# Fitting an antibody to a DUF2283 domain-containing protein

This site on a DUF2283 domain-containing protein mixes acidic side chains with aromatic and aliphatic ones across a set of strands and loops. A binder has to cover the nonpolar surface while making up for the water it strips from nearby carboxylates.

Target: MKFEYDKTVDAGYIYVADDIAEGEAVKTIQLNDNIILDFDKNGKLLGIEILDASKVLNKNVLLQSE

Starting antibody Fv: VH: QVQLVQSGAEVKKPGSSVKVSCRASGGNFRNAIISWVRQAPGQGLEWMGGIFVSNGKTHYAQKFQGRVTITADASTSTAYMELSSLRSEDTAVYYCARRPESKIGNLRSLALLLEYWGQGTLVTVSS VL: AIRMTQSPSSVSASVGDRVTITCRASQSIYSFLAWYQQKPGKAPKLLIYSAKRLQSGVPSRFSGSGSGTDFTLTISSLQPEDFATYYCQQGLSYVWTFGPGTKVDIK

Predicted starting complex, target first:
């Protein structure tokens, strides 16, 4: 699994699928203020968005992805 | 810095078509989602449709389905909106708008935002 | 499509007033709600995304709250430059929909 961090918006993304096409995430569920799950049209989990990532993830995780 | 510059104002007759251009500079145009939003005089904002530049996929508001065509040309960093069978109620300012730049192209929370806006193009439909 | 409503349709207020605008969605949109400010003759400007997150460069007197179907934009102390029309927008569906707008006028 791959993790990316964008510090300009303080958001992270955990890729469950190796490759996600634009517009493939058609069903989205928000678990809480910081965790969003993206699914394809068949209900398969594509990835996990993490908002306010610097406040909810360990600094070592964020630095690794930079 | 992303900037969107639209083509100039147009006066059209009922039944004709109009094609408005939106030229982008700055940012990564291939990763853009370009939306078209119109505003009739004294009215609110109305989304017409949009295009994912990376793969050419389009979505249209049901009201405009069959009359609107949205395209993009990555080689010129330009998006286009064509509206056909014009009526007087199509008189409006037409905006192009674009999602935020992000290193992460799959951020659903940002994909549907309209951070950058063109200056608007007035289209007047009169006999 | 997800219908968005706003109230009030307009408000008259003085500089320094606290102004509250509400937005309601026809179904849950979680926190996928954006607020835009538009001044006459200008393109809209993104103020708030994800219901409560301020866009870069937006003054801290603006705040957003809510989740699900009910959302609020608050201006804690109205400034002269804040007289504008404010629109909410749902960000869950690829069929973008805006609220009808709330005009904030000088009293």
């Amino acid at each position: 699994m791959k993790f990316e961090y964008d510090k300009t918006v303080d958001a992270g993304y955990i890729y469950v699928a190796d490759d996600i096409a634009e517009g493939e995430a058609v069903k989205t569920i928000q678990l809480n203020d910081n965790i969003i799950l993206d699914f394809d049209k068949n209900g398969k989990l594509l990835g996990i968005e993490i908002l306010d990532a610097s406040k909810v993830l360990n600094k070592n995780v964020l630095l690794q992805s930079e | 810095q992303v900037q969107l510059v639209q083509s100039g104002a147009e006066v059209k007759k009922p039944g004709s078509s109009v094609k408005v251009s939106c030229r982008a500079s700055g940012g990564n145009f291939r990763n853009a989602i370009i939306s078209w939003v119109r505003q009739a005089p004294g009215q609110g904002l109305e989304w017409m449709g949009g295009i994912f530049v990376s793969n050419g996929k389009t979505h249209y508001a049901q009201k405009f389905q069959g009359r609107v065509t949205i395209t993009a040309d990555a080689s010129t960093s330009t998006a286009y909106m064509e509206l056909s069978s014009l009526r007087s109620e199509d008189t409006a300012v037409y905006y192009c708008a674009r999602r935020p730049e992000s290193k992460i192209g799959n951020l659903r929370s940002l994909a549907l935002l309209l951070e950058y806006w063109g200056q608007g193009t007035l289209v007047t439909v009169s006999s | 499509a997800i219908r968005m409503t706003q109230s009030p349709s307009s408000v008259s207020a003085s500089v320094g007033d606290r102004v509250t605008i509400t937005c309601r969605a026809s179904q849950s949109i979680y926190s996928f709600l954006a607020w835009y400010q538009q001044k006459p003759g200008k393109a809209p400007k993104l103020l708030i995304y994800s219901a409560k997150r301020l866009q870069s460069g937006v003054p801290s007197r603006f705040s957003g709250s809510g989740s699900g179907t009910d959302f609020t934009l608050t201006i804690s102390s109205l400034q002269p430059e804040d007289f504008a029309t404010y629109y909410c927008q749902q960000g869950l569906s690829y069929v973008w929909t805006f609220g009808p707008g709330t005009k904030v006028d000088i009293k």

Heavy- and light-chain residues carry the prefixes H: and L:, and unprefixed residues belong to the target. Numbering runs sequentially along each chain and follows no antibody scheme. Each trial is compared with the parent, the best design so far. All structures and binding effects here are computed and would need testing by experiment.

## Trial 1

Q: True or false: H:L107K, in CDR-H3, is predicted to cost the antibody some binding.

A: True, and the predicted loss is large. The leucine rests against Ala11, Tyr13 and Glu49, whereas the lysine variant cannot be placed reliably on the target. A charge is probably hard to bury in this partly nonpolar spot, even beside a glutamate.

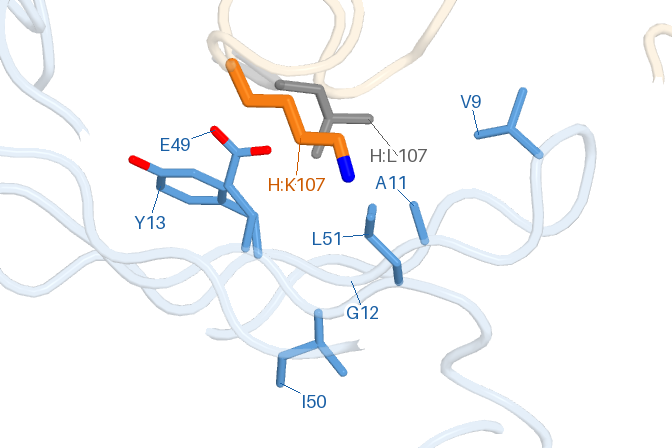
H:L107K near Ala11, Tyr13 and Glu49, with the old side chain gray, the new one orange and target residues blue. These views use one predicted model apiece and draw its polar contacts as dashes; a bond that most other predictions lack is treated as absent in the text.

## Trial 2

Q: How does H:I104H, also in CDR-H3, stack up against the parent on predicted binding?

A: Behind it. Isoleucine lies across Glu4, Tyr5, Asp6, Gly12 and Tyr13. Histidine hydrogen-bonds to Glu4 but touches only Glu4 and Asp6, and neighbouring H:Lys103 loses both its bond to the Tyr5 backbone and its packing against Asp6. The new polar contact seems a poor exchange for a broad fit.

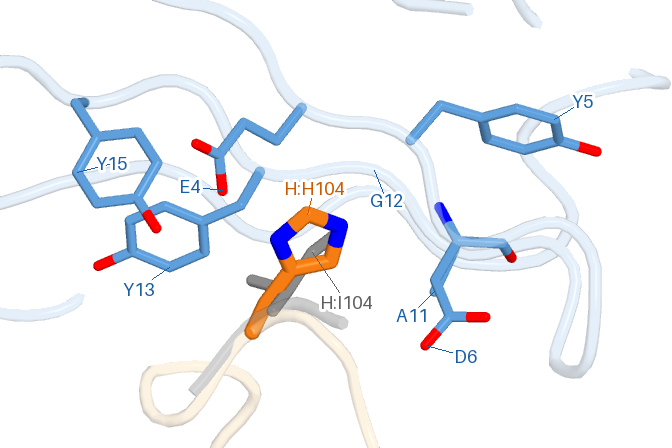
H:I104H with Glu4, Tyr5, Asp6 and Tyr13.

## Trial 3

Q: Could you say whether L:S31N, in CDR-L1, is a favourable change for binding?

A: It is predicted to be neutral, so the parent stays. The hydrogen bond to Gln30 comes from the antibody backbone and survives the substitution. Asparagine also leans on Gln30 and bonds to Asp33, which may only repay the cost of displacing water.

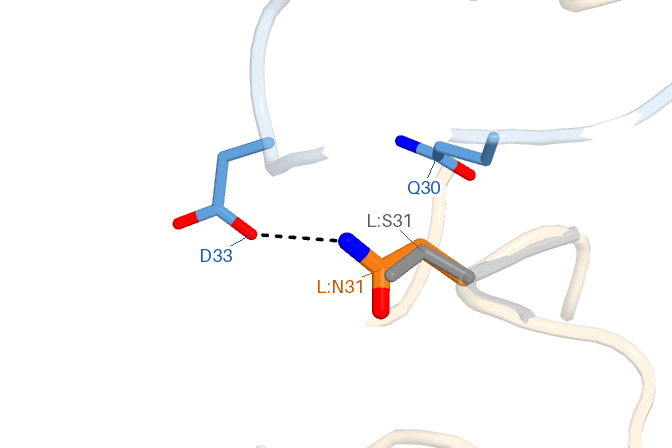
L:S31N with Gln30 and Asp33.

## Trial 4

Q: Will H:R99I/L:Y49F let the antibody engage the target more strongly?

A: No, it is predicted to bind less strongly. In CDR-H3, isoleucine gives up the arginine's salt bridge to Glu22. In the framework, L:Tyr49 only grazes Val9, and phenylalanine makes no lasting contact. The missing salt bridge is the likelier cause, though this trial cannot separate the substitutions.

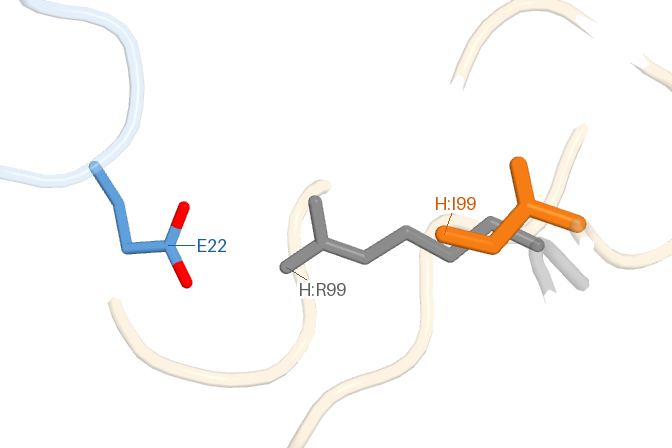
H:R99I beside Glu22.

## Trial 5

Q: Tell me if L:Y30F, in CDR-L1, compromises binding.

A: No, predicted binding is intact, though no better, and the parent stays. Either ring sits against Ile29 and Gln30, suggesting that the hydroxyl is dispensable. L:Tyr94 loses its contact with Gly23 at no evident cost.

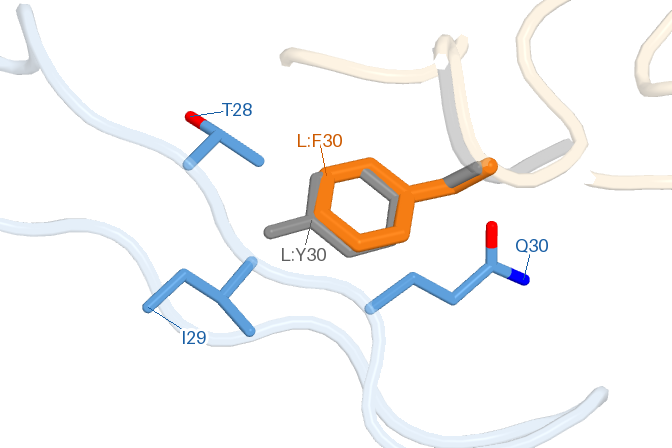
L:Y30F with Thr28, Ile29 and Gln30.

## Trial 6

Q: True or false: H:N106H, in CDR-H3, would weaken binding.

A: False; predicted binding is retained. Histidine keeps the asparagine's contacts with Tyr13 and Ile20 and adds packing and a hydrogen bond at Tyr15, while H:Ile104 loses touch with Gly12. With no net advantage, the substitution is not kept.

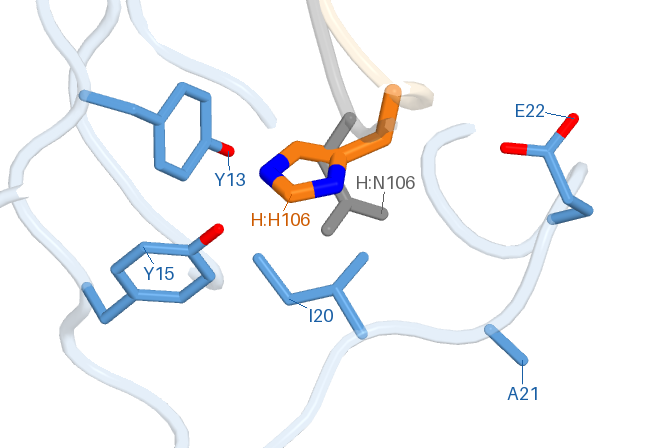
H:N106H among Tyr13, Tyr15 and Ile20.

## Trial 7

Q: How does L:K52R, in CDR-L2, compare with the parent on predicted binding?

A: Roughly level, so lysine stays. Lysine forms a salt bridge with Asp33, and arginine forms one with Asp52 instead. Trading one acidic partner for another appears to be an even exchange.

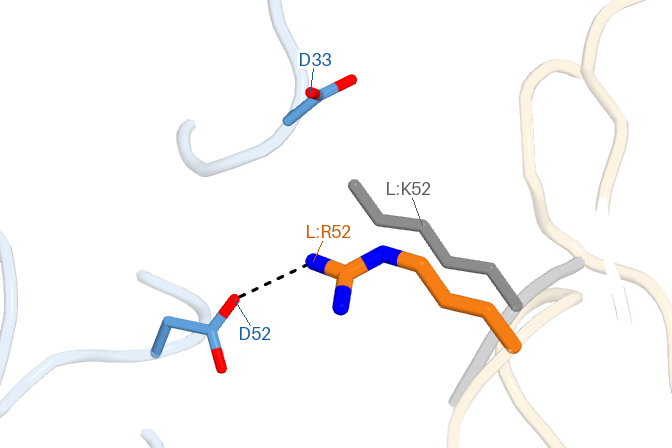
L:K52R with Asp33 and Asp52.

## Trial 8

Q: Is L:G91T, in CDR-L3, a favourable change for binding?

A: Yes, it is predicted to be favourable, and this variant becomes the parent. The contacts do not explain why: neither residue touches the target steadily, and L:Tyr94 loses its contact with Gly23. Threonine allows fewer backbone conformations than glycine and might steady the loop, but that is conjecture.

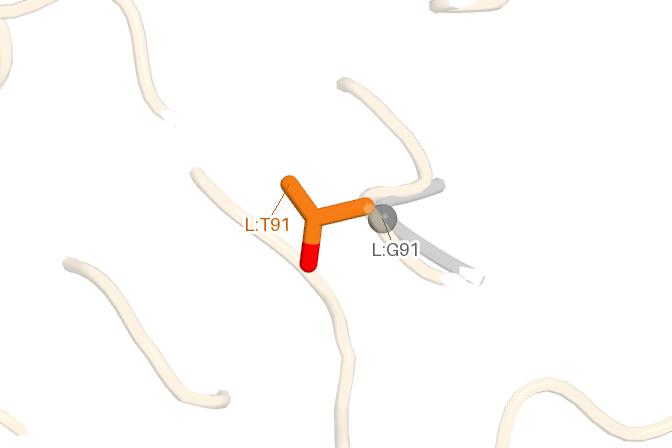
L:G91T, with no target residue close enough to draw.

## Trial 9

Q: Will H:S109R, in CDR-H3, give a stronger hold on the target?

A: No, the modelled hold is weaker. Serine hydrogen-bonds to Glu49 through both its backbone and its hydroxyl. Arginine loses these bonds and lies against Leu51, and the return of the L:Tyr94 contact with Gly23 does not compensate. Despite its complementary charge, arginine seems too long to meet Glu49 from here.

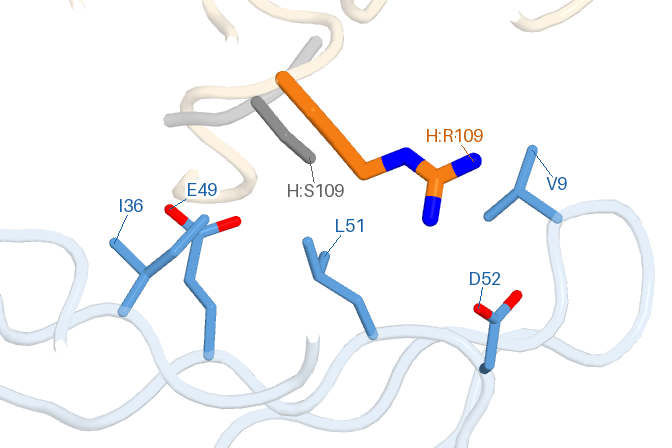
H:S109R near Glu49, Leu51 and Asp52.

## Trial 10

Q: Tell me if H:N106P compromises binding.

A: No, computed binding is about the same, and the parent stays. In this parent, the asparagine touches Tyr13 and Ile20 and hydrogen-bonds to Tyr15. Proline nestles against the same residues without that bond, and H:Lys103 loses a bond to the Ser65 backbone. Packing appears sufficient at this position.

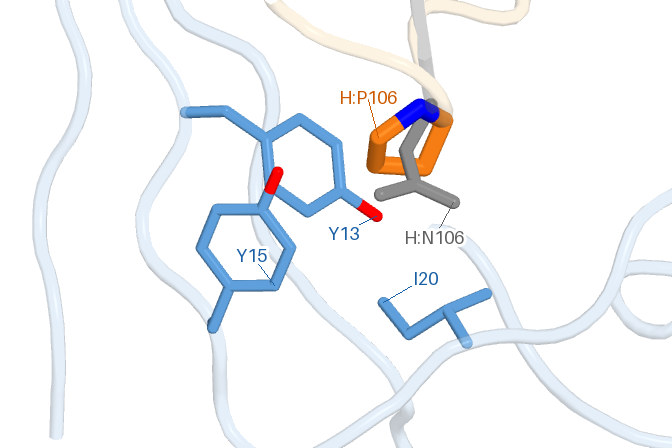
H:N106P among Tyr13, Tyr15 and Ile20.

## Trial 11

Q: True or false: H:R99N would cost the antibody some binding.

A: True, predicted binding falls. Asparagine is shorter than arginine and uncharged, and no steady contact replaces the salt bridge to Glu22. This substitution stands alone, so it supports the reading of trial 4: neither the polar nor the nonpolar replacement seems able to stand in for a long cation.

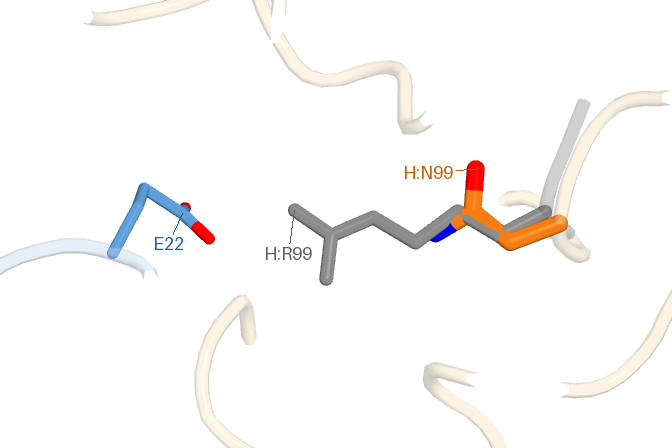
H:R99N beside Glu22.

## Trial 12

Q: How does H:K57R, in CDR-H2, stack up against the parent on predicted binding?

A: About even, and it is not carried forward. Lysine just brushes Gly23, and arginine just brushes Glu22 and Gly23. Keeping the same charge at the rim of the interface apparently changes little.

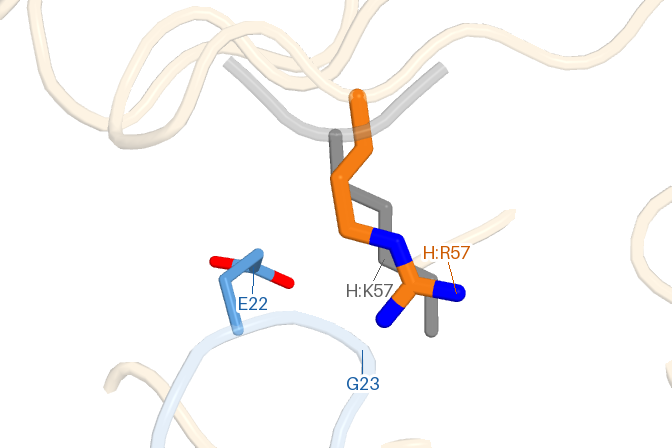
H:K57R with Glu22 and Gly23.

## Trial 13

Q: Could you say whether H:N106Q/L:W96I is favourable for binding?

A: Yes, the prediction is favourable, and both substitutions enter the parent. Glutamine, a methylene longer than asparagine, lies against Tyr13, Tyr15 and Ile20 and hydrogen-bonds to the Ile20 backbone in place of Tyr15. In CDR-L3, neither tryptophan nor isoleucine contacts the target steadily, but nearby L:Tyr94 now settles against Gly23 and Ala25. H:Lys103 loses its bond to the Ser65 backbone. The gain could come from glutamine's reach, a reshaped CDR-L3 or both.

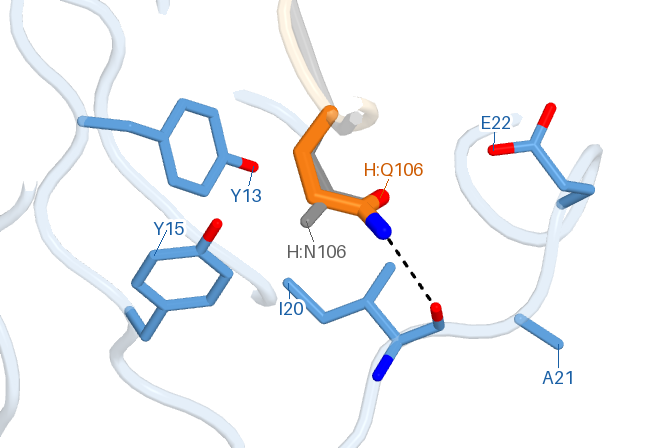
H:N106Q among Tyr13, Tyr15 and Ile20.

## Trial 14

Q: Will H:L107D let the antibody engage the target more strongly?

A: No, it is predicted to bind far less strongly. Aspartate gives up the leucine's packing against Ala11, Tyr13 and Glu49 and puts a negative charge close to Glu49. The loop gains backbone hydrogen bonds to Glu4 and Tyr15 and a contact with Asp38, but loses the bonds from H:Lys103 to Tyr5 and from H:Arg108 to Thr28. Repulsion probably contributes, yet lysine also fares badly here, so the common lesson seems to be that this spot needs a nonpolar side chain.

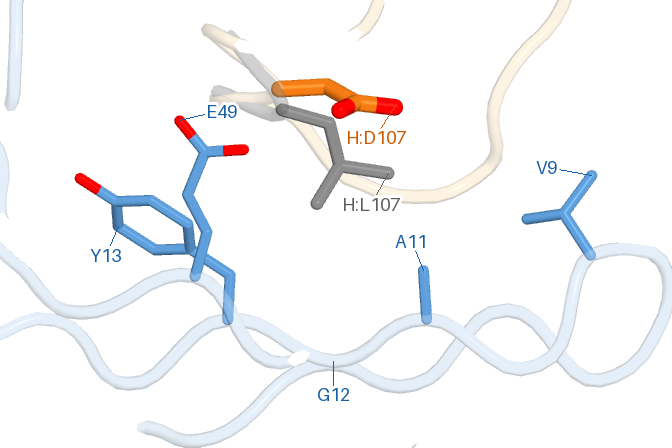
H:L107D near Ala11, Tyr13 and Glu49.

## Trial 15

Q: Tell me if H:G105L, in CDR-H3, compromises binding.

A: It doesn't; it strengthens predicted binding and joins the parent. Glycine hardly reaches Glu22, whereas leucine rests against it, although H:Ile104 loses contact with Gly12. Glutamate has methylene groups that a nonpolar neighbour can cover, and replacing glycine may also stiffen the loop.

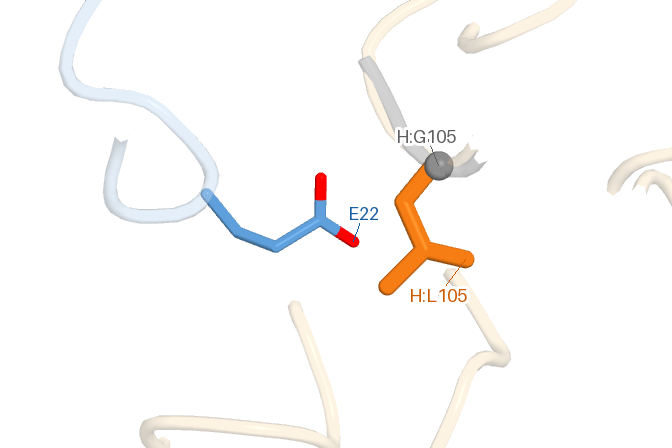
H:G105L beside Glu22.

## Trial 16

Q: True or false: H:R108A, in CDR-H3, would give up some binding.

A: True, modelled binding drops. Alanine keeps the backbone hydrogen bond to Glu49 but loses the arginine's packing and hydrogen bond at Thr28. The long side chain therefore appears to contribute in its own right.

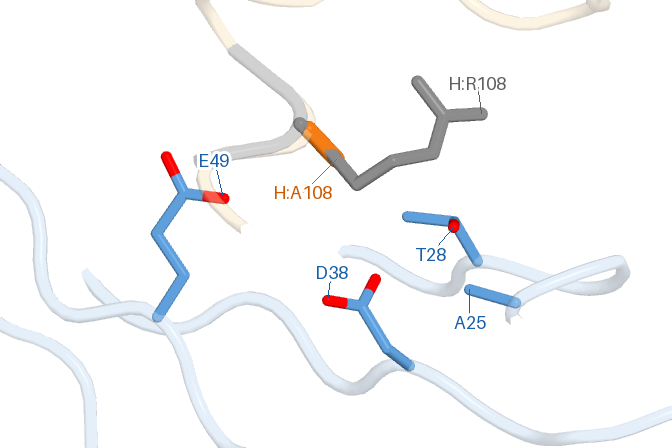
H:R108A with Ala25, Thr28, Asp38 and Glu49.

## Trial 17

Q: How does H:L105S measure up to the parent on predicted binding?

A: Roughly level, so leucine stays. Serine replaces the packing against Glu22 with a hydrogen bond to it. The gain in trial 15 thus probably does not depend on hydrophobic bulk. Either engaging Glu22 or simply replacing a flexible glycine would account for both results.

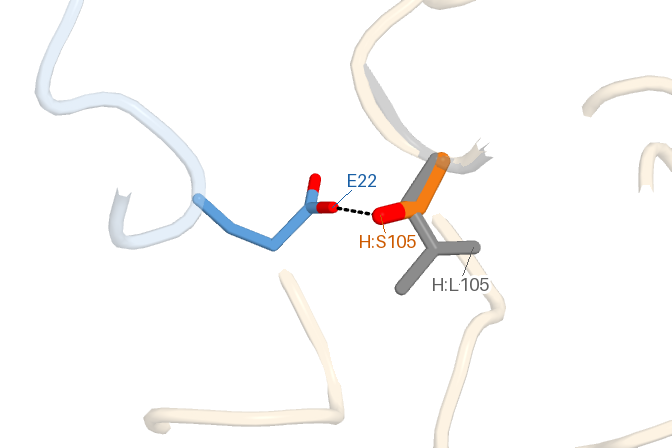
H:L105S beside Glu22.

## Trial 18

Q: Is L:Y30T a favourable change for binding?

A: No, it is predicted to be unfavourable. Threonine touches and hydrogen-bonds to Gln30 but loses the tyrosine's contact with Ile29. Gains elsewhere, from H:Ile104 to Gly12, H:Gln106 to Tyr15 and H:Arg108 to Ala25, do not make up the difference. Since phenylalanine is tolerated in trial 5, the ring's reach to Ile29 is probably what matters.

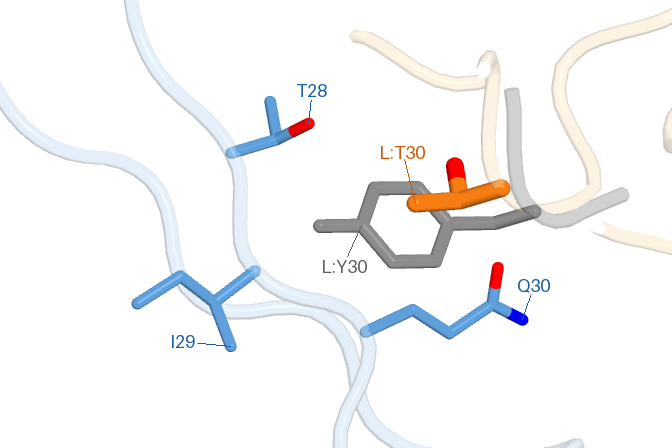
L:Y30T with Thr28, Ile29 and Gln30.

## The resulting design

Best design overall: VH: QVQLVQSGAEVKKPGSSVKVSCRASGGNFRNAIISWVRQAPGQGLEWMGGIFVSNGKTHYAQKFQGRVTITADASTSTAYMELSSLRSEDTAVYYCARRPESKILQLRSLALLLEYWGQGTLVTVSS VL: AIRMTQSPSSVSASVGDRVTITCRASQSIYSFLAWYQQKPGKAPKLLIYSAKRLQSGVPSRFSGSGSGTDFTLTISSLQPEDFATYYCQQTLSYVITFGPGTKVDIK

It carries H:G105L/H:N106Q/L:G91T/L:W96I and is predicted to bind far better than the starting antibody, with a confidently modelled interface.

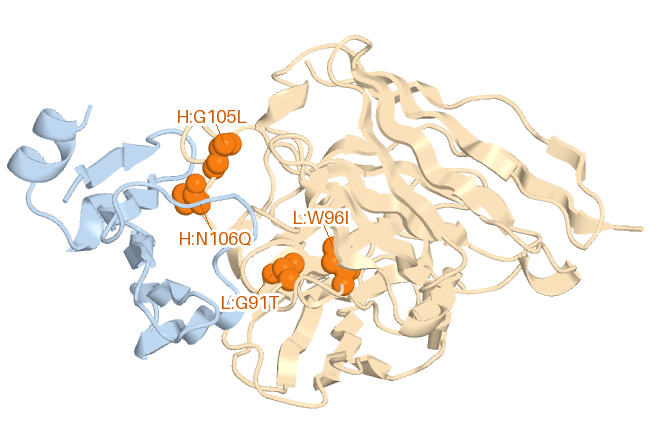
The whole final complex, with the target pale blue, the antibody pale orange and the side chains that differ from the start as orange spheres.

## What this target wants

The predictions favour an interface carried by CDR-H3. They call for aliphatic side chains at H:Leu107, against Ala11 and Tyr13, and at H:Ile104, along Glu4 to Asp6. Around these, they favour polar groups of suitable length: H:Arg99 for the salt bridge to Glu22, H:Arg108 to reach Thr28, and the small H:Ser109 to bond with Glu49. On the light chain, they prefer an aromatic ring at L:Tyr30, over Ile29 and Gln30.

There is more latitude at H:105, where leucine improves on glycine and serine does about as well, and at H:106, which accepts several shapes against Tyr13 and Ile20. Glutamine there is favoured together with L:W96I, though their separate effects are unknown. Threonine at L:91 is favoured without any steady target contact.

Above all, the predictions argue against a charge of either sign at H:107. They also discourage histidine at H:104, a bulky side chain at H:109, and shorter side chains at H:99, H:108 or L:30.